# Designing an antibody Fv against an integrase DNA-binding domain-containing protein

The target is an integrase DNA-binding domain-containing protein from Alphaproteobacteria.

Target sequence: MTKSDTSAGFRAWWDLLSDETKAGIDRRVAWMAFVAGSRHRMYPPKNTYRFRAGRWIVTVTADTVEDARVKAVEKLDQRAEKLGATPPPSGWPLTKIAGSA

Starting Fv, with each chain numbered sequentially: VH: EVQLQESGPSLVKPSQTLSLTCSVTGDSLGIYYSSWIRKFPGNKLEYMGYISLSGRAYYHPSLKSRISITRDTSKNQHYLQLSSVTTEDTATYYCANLALGYWGEGTLVTVSA VL: DIVLTQSPATLSVTPGDSVSLSCRASQSVGKYLHWYQQKSHESPRLLIKYASQSLSGIPSRFSGSGSGTDFTLSINSVETEDFGMYFCQQGNSSFSTFGGGTKLEIK

Here is the predicted structure of the unmutated complex.
């Protein structure tokens, strides 16, 4: 997320507060707290992972590589089934592509 | 790591339905890609079928008319039902995660009148 | 079904010998060929995945090679704990199939 996205998010949140609430809050302190919380959300907990399985490449987002492998298998199963093929009973030969999170 | 454990009756009468449960613990992929394999007297292994991550079951054609594989992901279990059994179905039944290479201990099921 | 033919059916060796076990597929399975060991009264143990992929916890004396239809499991310097059954398994088709096995026994 960019700095402008954070500013837009803070403004939307700030504008939802009542005037009475705003009067009781230092806007600079609220901004700093929002940025701290938004840094957690702005730096998304999900990473982008790419996997190779034979000729196929899949890209998924997940919090961990373990979750990413599950999502990759799900996409590969669905792709195979849409083509009328059976997903391999011994699993997909996943290799994480270097440079992916 | 993944641990798998088969459970169910060890003796089934001919014409009845054999029902087995596989309980899975460990790795998040451990409850998916569960397969059933049986070993006959004489060490012959037969792949029976599996259930994919999408929840679709796939069966060996020789068993397709009498086999059902289902799962309950909330219980970390998957199930084998084999109907109309005969003495030829006497075997050690394994559940396995073939993607990870983990097998249960196996359970001997004897089909006898 | 893809038929996996293992040879020899029985292999008698002295500890310290190096051996090769063969698995031949009736049609190409690419690299989707896996090797298992099963000792008496135990469950199968995965030794090699995808023809040649080493696995954590498996002694380095086990290695695999091949692709397509012809595959080999090699055991360099057999130890007494290695005696038992060895199976190849394929998963490139709609269903998995297993070879008939090779029994590795003490001479």
């Amino acid at each position: 997320m960019t700095k402008s996205d954070t500013s837009a998010g803070f403004r939307a949140w700030w504008d939802l507060l009542s005037d009475e609430t705003k009067a009781g809050i230092d806007r600079r302190v609220a901004w700093m707290a929002f940025v701290a919380g938004s840094r957690h959300r702005m730096y998304p907990p999900k990473n982008t992972y790419r996997f190779r399985a034979g000729r196929w490449i899949v890209t998924v987002t997940a919090d961990t590589v373990e979750d990413a492998r599950v999502k990759a298998v799900e996409k590969l199963d669905q792709r195979a089934e849409k083509l009328g093929a059976t997903p391999p009973p011994s699993g997909w030969p996943l290799t994480k592509i270097a440079g992916s999170a | 790591e993944v641990q798998l454990q088969e459970s169910g009756p060890s003796l089934v009468k001919p014409s009845q339905t054999l029902s087995l449960t596989c309980s899975v613990t460990g790795d998040s992929l451990g409850i998916y890609y569960s397969s059933w394999i049986r070993k006959f007297p004489g060490n012959k292994l037969e792949y029976m079928g599996y259930i994919s991550l999408s929840g679709r079951a796939y069966y060996h054609p020789s068993l397709k008319s009498r086999i059902s594989i289902t799962r309950d992901t909330s219980k970390n279990q998957h199930y084998l039902q084999l109907s109309s059994v005969t003495t030829e179905d006497t075997a050690t039944y394994y559940c396995a995660n073939l993607a990870l290479g983990y097998w249960g201990e196996g359970t001997l099921v004897t089909v006898s009148a | 079904d893809i038929v996996l033919t293992q040879s020899p059916a029985t292999l008698s060796v002295t500890p310290g010998d190096s051996v090769s076990l063969s698995c031949r597929a009736s049609q190409s399975v690419g690299k989707y060929l896996h090797w298992y060991q099963q000792k008496s009264h135990e469950s199968p143990r995965l030794l090699i995945k995808y023809a040649s992929q080493s696995l954590s916890g498996i002694p380095s004396r086990f290695s695999g090679s091949g692709s397509g239809t012809d595959f080999t499991l090699s055991i360099n310097s057999v130890e007494t704990e290695d005696f038992g059954m060895y199976f190849c398994q394929q998963g490139n088709s709609s269903f998995s199939t297993f070879g008939g096995g090779t029994k590795l026994e003490i001479k």

Every structure and effect on binding described here is a computed prediction, not a measurement.

## 1. Light-chain L55M/S96A

Is the L55M/S96A variant a gain, a loss or neutral for predicted binding?

Result: A gain, and it becomes the working design. Position 55 in CDR-L2 has no steady target contact with either side chain, and position 96 in CDR-L3 only grazes target P89 before and after. The changes lie elsewhere: heavy-chain L98 shifts from target S90 to P89, and light-chain G91 gains a backbone-to-backbone hydrogen bond with S90. The target loop may sit better, but neither mutation can be credited alone.

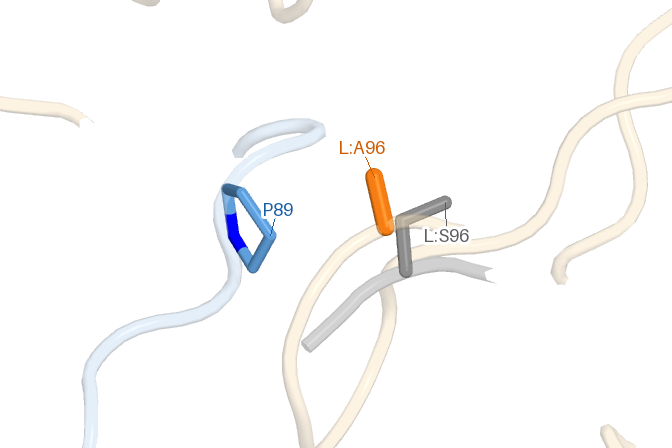
Light-chain S96A beside target P89, with the old side chain gray, the new one orange and the target blue. The close-ups each come from a single predicted structure, whose polar contacts are dashed; a bond that most other predictions lack is treated as absent in the text.

## 2. Heavy-chain I31R

Is the I31R variant predicted to outperform the working design at binding?

Result: No, they perform alike. In CDR-H1, isoleucine has no steady target contact, while arginine packs against target V70. That contact apparently adds little, and the mutation is set aside.

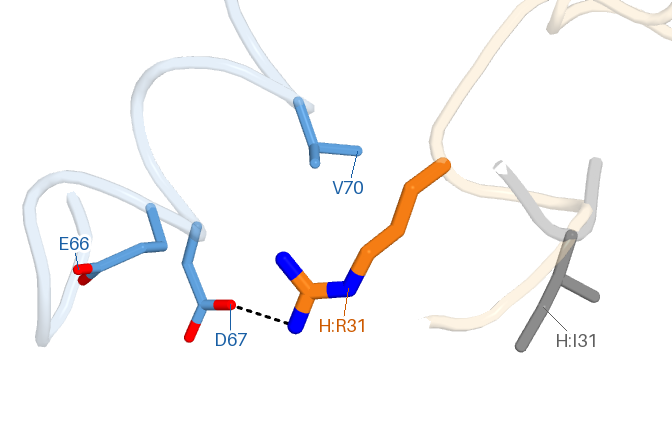
Heavy-chain I31R near target E66, D67 and V70, with the old binder overlaid on the new pose.

## 3. Heavy-chain S52W with light-chain F95W

What is the expected affinity change for this variant?

Result: A decrease. Heavy-chain S52 in CDR-H2 hydrogen-bonds to target E81, and light-chain F95 in CDR-L3 brushes P89. The variant cannot be placed confidently on the target. Tryptophan may crowd either site, especially where it replaces a small serine.

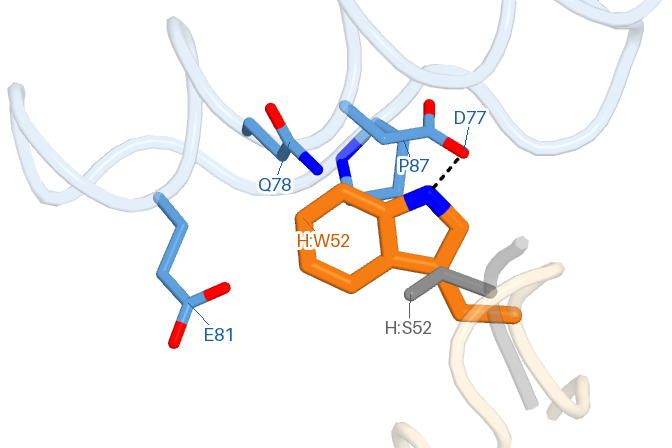
Heavy-chain S52W with target D77, Q78, E81 and P87.

## 4. Heavy-chain L53P

Which bin does L53P fall into: stronger predicted binder, weaker, or no change?

Result: Weaker binder. L53 in CDR-H2 packs against V70, V73 and E74 on a target helix, and its backbone hydrogen-bonds to D77. With proline, the pose is uncertain. Proline has less reach and no backbone NH, so it plausibly compromises both roles.

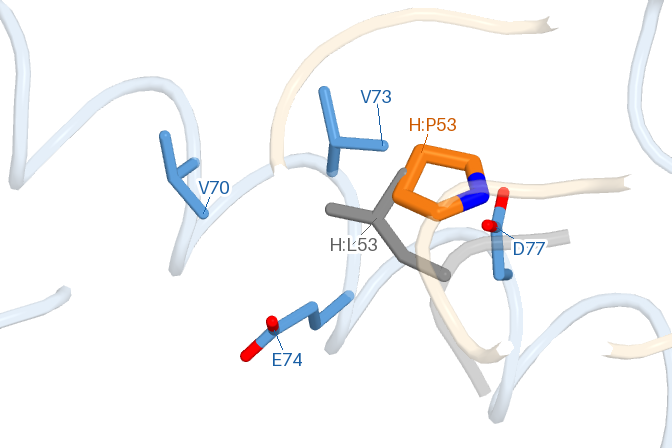
Heavy-chain L53P with target V70, V73, E74 and D77.

## 5. Light-chain Q90K

Is Q90K modelled as a better binder, a worse one or equivalent?

Result: Worse binder. The CDR-L3 glutamine grazes target S90, and lysine has no steady contact. Heavy-chain L98 slips from target P89 back to S90, suggesting an indirect effect on how the loop is held.

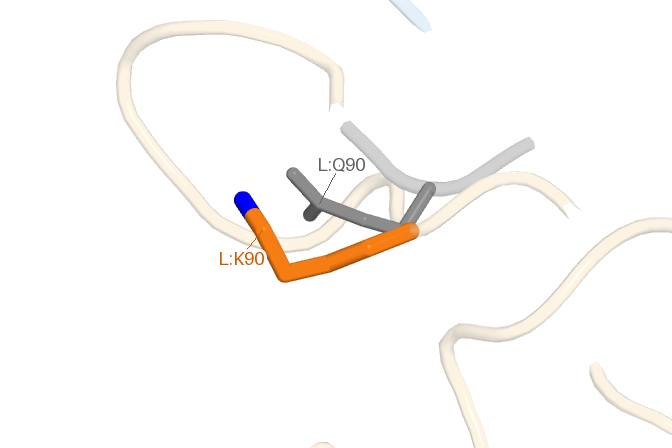
Light-chain Q90K, with no target residue close enough to draw.

## 6. Light-chain G91I

Would you label G91I a predicted gain, a loss or neutral?

Result: Neutral. This CDR-L3 position trades its backbone hydrogen bond to target S90 for a glancing touch. Heavy-chain S52 and S54 lose their bonds to target E81, and heavy-chain Y33 its bond to the P88 backbone, while heavy-chain I31 now packs against R69, V70 and V73. The changes seem to cancel, and glycine stays.

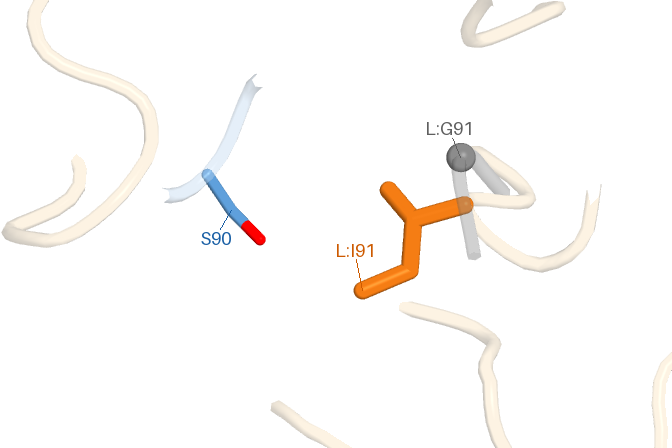
Light-chain G91I beside target S90, with the old binder overlaid on the new pose.

## 7. Heavy-chain Y50P with light-chain K49S

Does this variant outperform the working design in predicted binding?

Result: No, it underperforms by a wide margin. Heavy-chain Y50 in CDR-H2 packs against target T86 and P89 and hydrogen-bonds to the P87 backbone. Light-chain K49, a framework residue, bonds to the target S90 backbone. No reliable pose emerges for the variant, perhaps because two holds on one loop go at once.

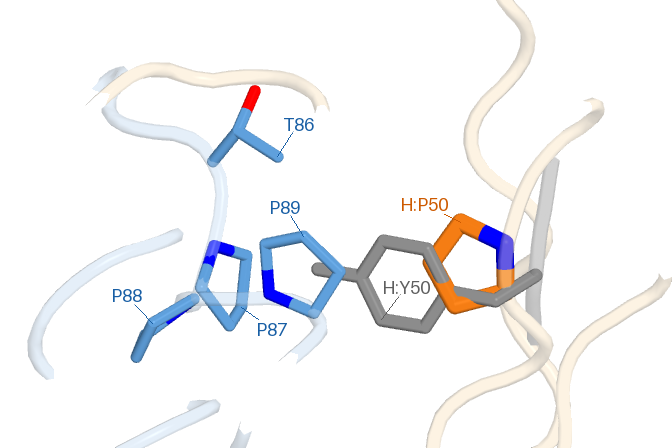
Heavy-chain Y50P with target T86, P87, P88 and P89, the variant overlaid on the earlier pose.

## 8. Heavy-chain R56K with light-chain G91S

How is affinity expected to change for this variant?

Result: A decrease. Heavy-chain R56 in CDR-H2 lies against target E81, and light-chain G91 bonds to the S90 backbone. The new pose is too uncertain to read. Lysine keeps the charge but lacks arginine's broad, flat tip. Since isoleucine is tolerated at light-chain 91, R56K is a reasonable suspect, though it is never tested alone.

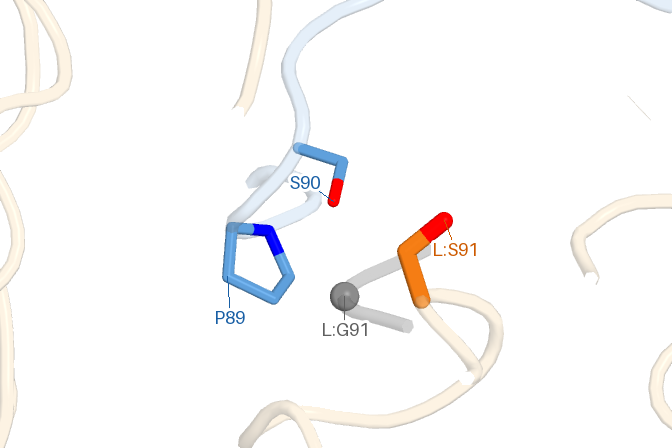
Light-chain G91S with target P89 and S90.

## 9. Heavy-chain G30I/S52W

Where does G30I/S52W belong: stronger predicted binder, weaker, or no change?

Result: Much weaker binder. G30 in CDR-H1 has no steady target contact, whereas S52 bonds to target E81. Again there is no trustworthy pose. Both variants containing S52W fare poorly, hinting that tryptophan is too large there, although losing a flexible glycine could also matter.

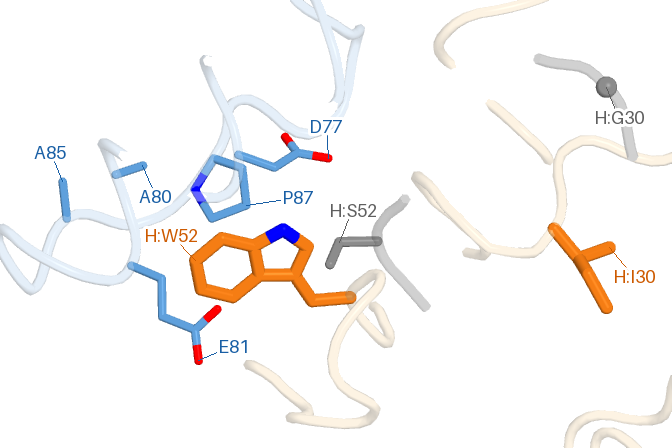
Heavy-chain G30I/S52W with target D77, A80, E81, A85 and P87.

## 10. Heavy-chain L53K

How would you rate L53K for predicted binding: better, worse or equivalent?

Result: Worse binder. Lysine forms a salt bridge with target E74 but gives up leucine's packing on V70 and V73 and the backbone bond to D77. Heavy-chain L29 and Y33 pick up those valines, while Y33 loses its bond to the target P88 backbone. An exposed salt bridge seems a poor substitute for leucine's hydrophobic fit.

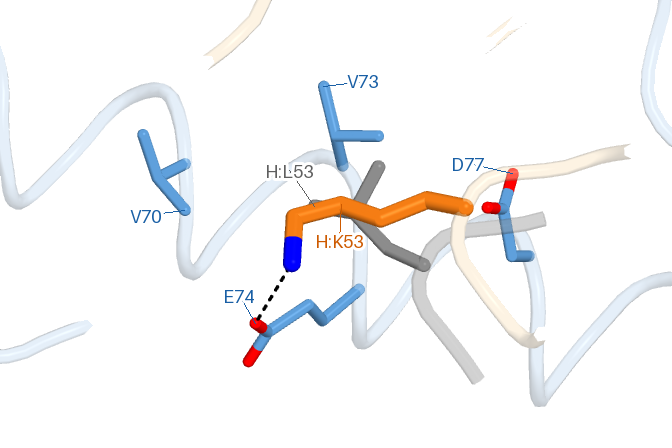
Heavy-chain L53K with target V70, V73, E74 and D77.

## 11. Heavy-chain R56F with light-chain Y50N

Is this variant a gain, a loss or neutral in modelled binding?

Result: A loss. Phenylalanine still packs against target E81 but cannot complement its charge. Light-chain Y50 in CDR-L2 packs on target P93 and bonds to the W92 backbone, and asparagine does neither. Hydrogen bonds also vanish from heavy-chain S52 and S54 to E81 and from light-chain K49 to S90. Either mutation could be responsible.

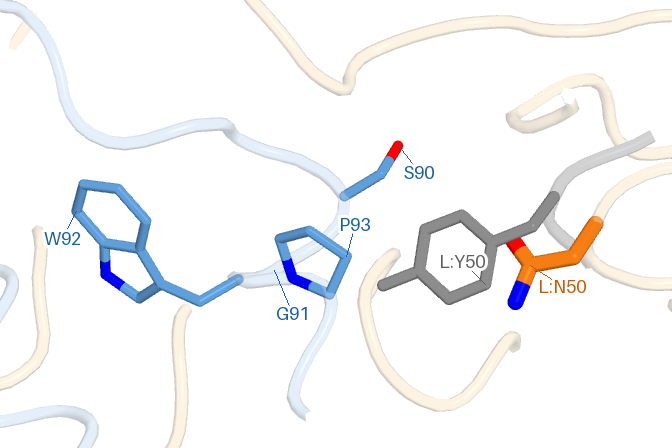
Light-chain Y50N with target S90, G91, W92 and P93.

## 12. Heavy-chain Y50E with light-chain S94N

Is this variant expected to bind better than the working design?

Result: No, it underperforms. Glutamate keeps the packing on target P89 but loses tyrosine's contacts with T86 and P87. Light-chain 94 in CDR-L3 stays marginal, grazing T86 as well as P89. Heavy-chain Y33, S52 and L53 each lose a hydrogen bond, while heavy-chain I31 gains packing on V70 and light-chain A96 on P89. A carboxylate probably suits this proline-rich loop less than a ring does, though the mutations are not separated.

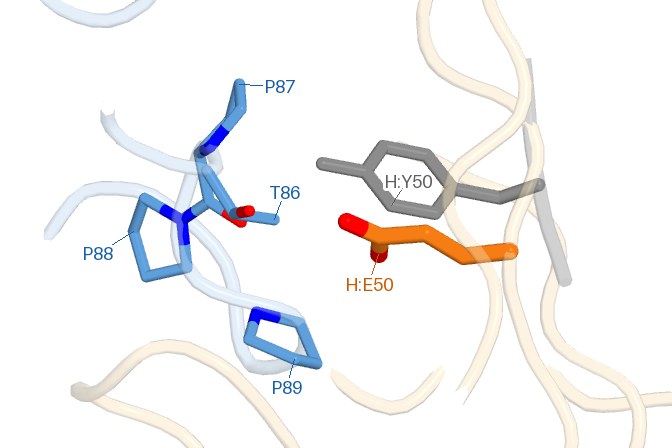
Heavy-chain Y50E with target T86, P87, P88 and P89.

## 13. Heavy-chain S52I

What affinity change is expected for S52I?

Result: An increase, making this the working design. Serine's hydrogen bond to target E81 gives way to isoleucine packing against D77 and P87. Heavy-chain Y33 now packs on V73 and D77 and hydrogen-bonds to D77. This apparently outweighs the loss of heavy-chain contacts from Y33 to P88, Y50 to T86 and L53 to D77. Isoleucine seems to fill a space between target helix and loop that tryptophan may overfill.

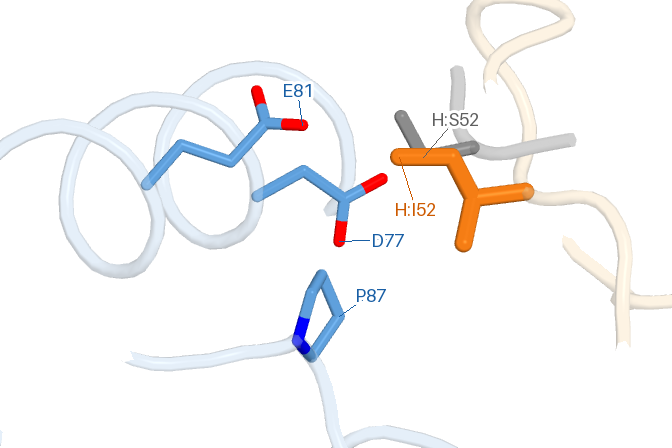
Heavy-chain S52I with target D77, E81 and P87.

## 14. Heavy-chain I31R

With I52 in place, how does I31R sort: stronger predicted binder, weaker, or no change?

Result: Stronger binder, and the mutation joins the working design. Where isoleucine has no steady contact, arginine packs on target V70 and this time also forms a salt bridge with D67. Light-chain A96 gains packing on target P89. The same mutation is neutral in variant 2, so I52 may position the Fv to bring D67 within reach.

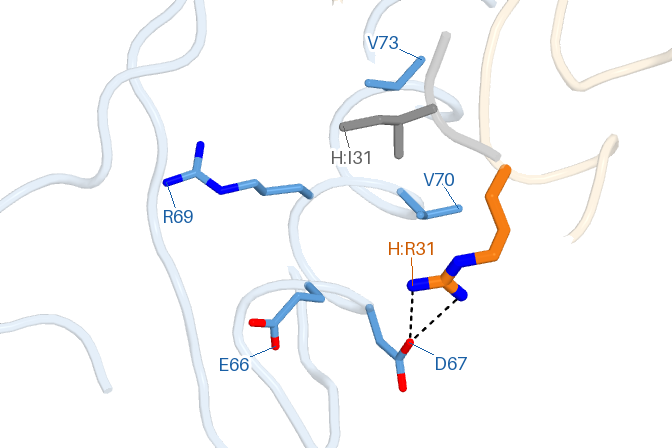
Heavy-chain I31R with target E66, D67, R69, V70 and V73.

## 15. Heavy-chain Y33D

Is Y33D a better, worse or equivalent binder in the prediction?

Result: Far worse binder. Y33 in CDR-H1 packs against target V73, D77, P87 and P89 and hydrogen-bonds to D77 and W92. Aspartate loses all of this and puts a negative charge beside D77. Lost packing and repulsion likely compound each other, despite a regained bond from light-chain K49 to the target S90 backbone.

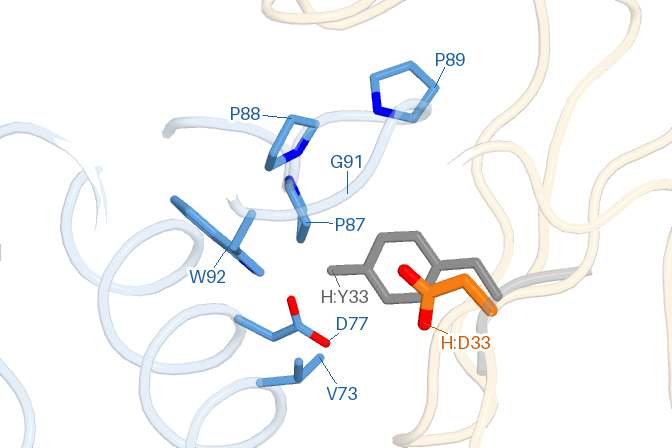
Heavy-chain Y33D with target V73, D77, P87, P88, P89, G91 and W92.

## 16. Heavy-chain Y50F

Does Y50F count as a predicted gain, a loss or neutral?

Result: Neutral, so tyrosine stays. Removing the hydroxyl removes the bond to the target P87 backbone, but phenylalanine packs along T86 through P89. Heavy-chain Y33 adds packing on P88, and light-chain K49 bonds to the S90 backbone. Together with variants 7 and 12, this suggests the ring matters more than the hydroxyl.

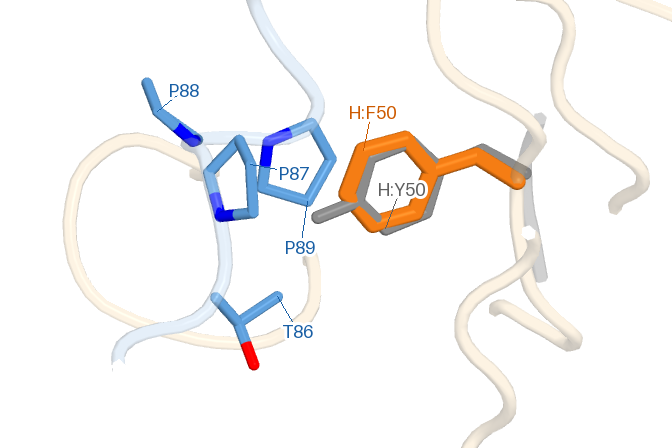
Heavy-chain Y50F with target T86, P87, P88 and P89.

## 17. Heavy-chain A99T

Is A99T predicted to outperform the working design?

Result: No, they perform alike, and alanine stays. In CDR-H3, alanine skims target S90 and G91, while threonine hydrogen-bonds to the S90 backbone. Heavy-chain R31 also gains a bond to the target E66 backbone. The contacts do not explain why these additions bring no benefit.

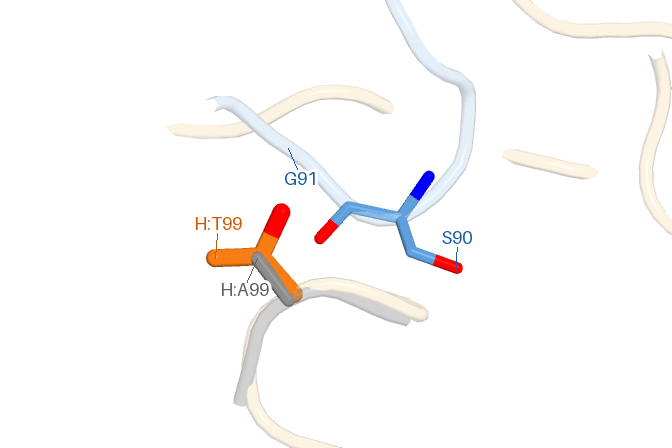
Heavy-chain A99T with target S90 and G91.

## 18. Heavy-chain A99L with light-chain Y50D

What is the expected change in affinity for this variant?

Result: None to speak of, and neither mutation is kept. Leucine only brushes target S90, G91 and W92, much as alanine brushes the first two. Aspartate loses light-chain Y50's packing on target P93. That contact may be dispensable here, unless leucine compensates.

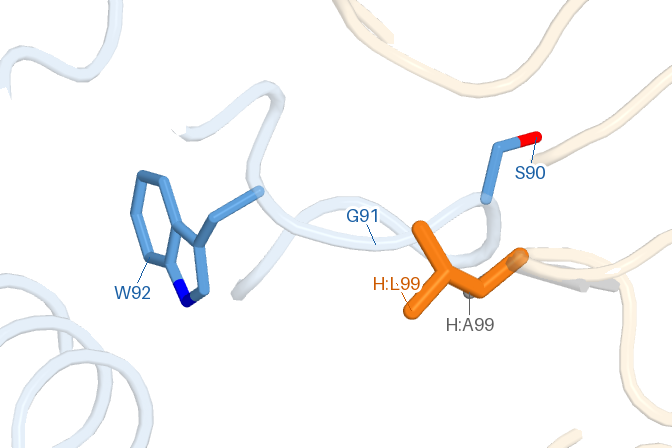
Heavy-chain A99L with target S90, G91 and W92.

## The final design and what the target wants

The best design is variant 14, carrying heavy-chain I31R/S52I and light-chain L55M/S96A. Its predicted binding is far better than that of the starting Fv, and its interface is modelled with confidence.

Final sequence: VH: EVQLQESGPSLVKPSQTLSLTCSVTGDSLGRYYSSWIRKFPGNKLEYMGYIILSGRAYYHPSLKSRISITRDTSKNQHYLQLSSVTTEDTATYYCANLALGYWGEGTLVTVSA VL: DIVLTQSPATLSVTPGDSVSLSCRASQSVGKYLHWYQQKSHESPRLLIKYASQSMSGIPSRFSGSGSGTDFTLSINSVETEDFGMYFCQQGNSSFATFGGGTKLEIK

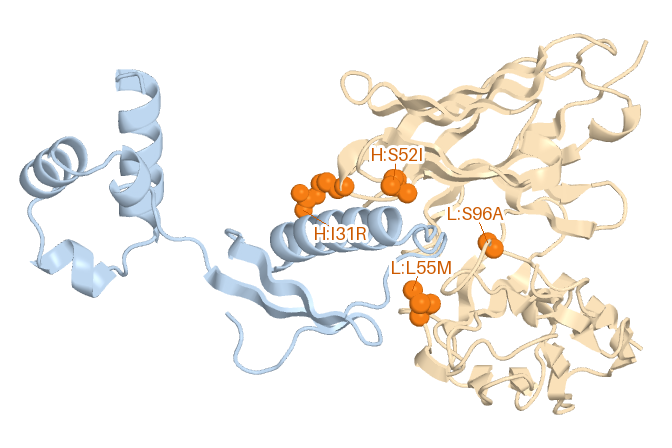
The final complex, with the target pale blue, the binder pale orange and side chains that differ from the start shown as orange spheres.

The predictions favor a binder that holds both the target helix spanning D67 to E81 and the proline-rich loop from T86 to P93. Heavy-chain Y33 and a medium-sized hydrophobic residue at heavy-chain 52, here isoleucine, bridge the two.

Along the helix, they favor leucine at heavy-chain 53 against V73 and E74, flanked by arginines that pair with acids: heavy-chain R31 with D67, once I52 is present, and R56 with E81.

On the loop, they favor an aromatic ring at heavy-chain 50, either tyrosine or phenylalanine. Heavy-chain Y47, Y58 and L98 and light-chain A96 add packing, while light-chain Q89 and G91 hydrogen-bond to target S90. Heavy-chain 99 and light-chain 91 tolerate some change without a predicted benefit.

The predictions argue against aspartate at heavy-chain 33, proline or lysine at heavy-chain 53, and lysine at light-chain 90. Less certainly, because they appear only in paired mutations, they also disfavor tryptophan at heavy-chain 52, proline or glutamate at heavy-chain 50, and replacing heavy-chain R56.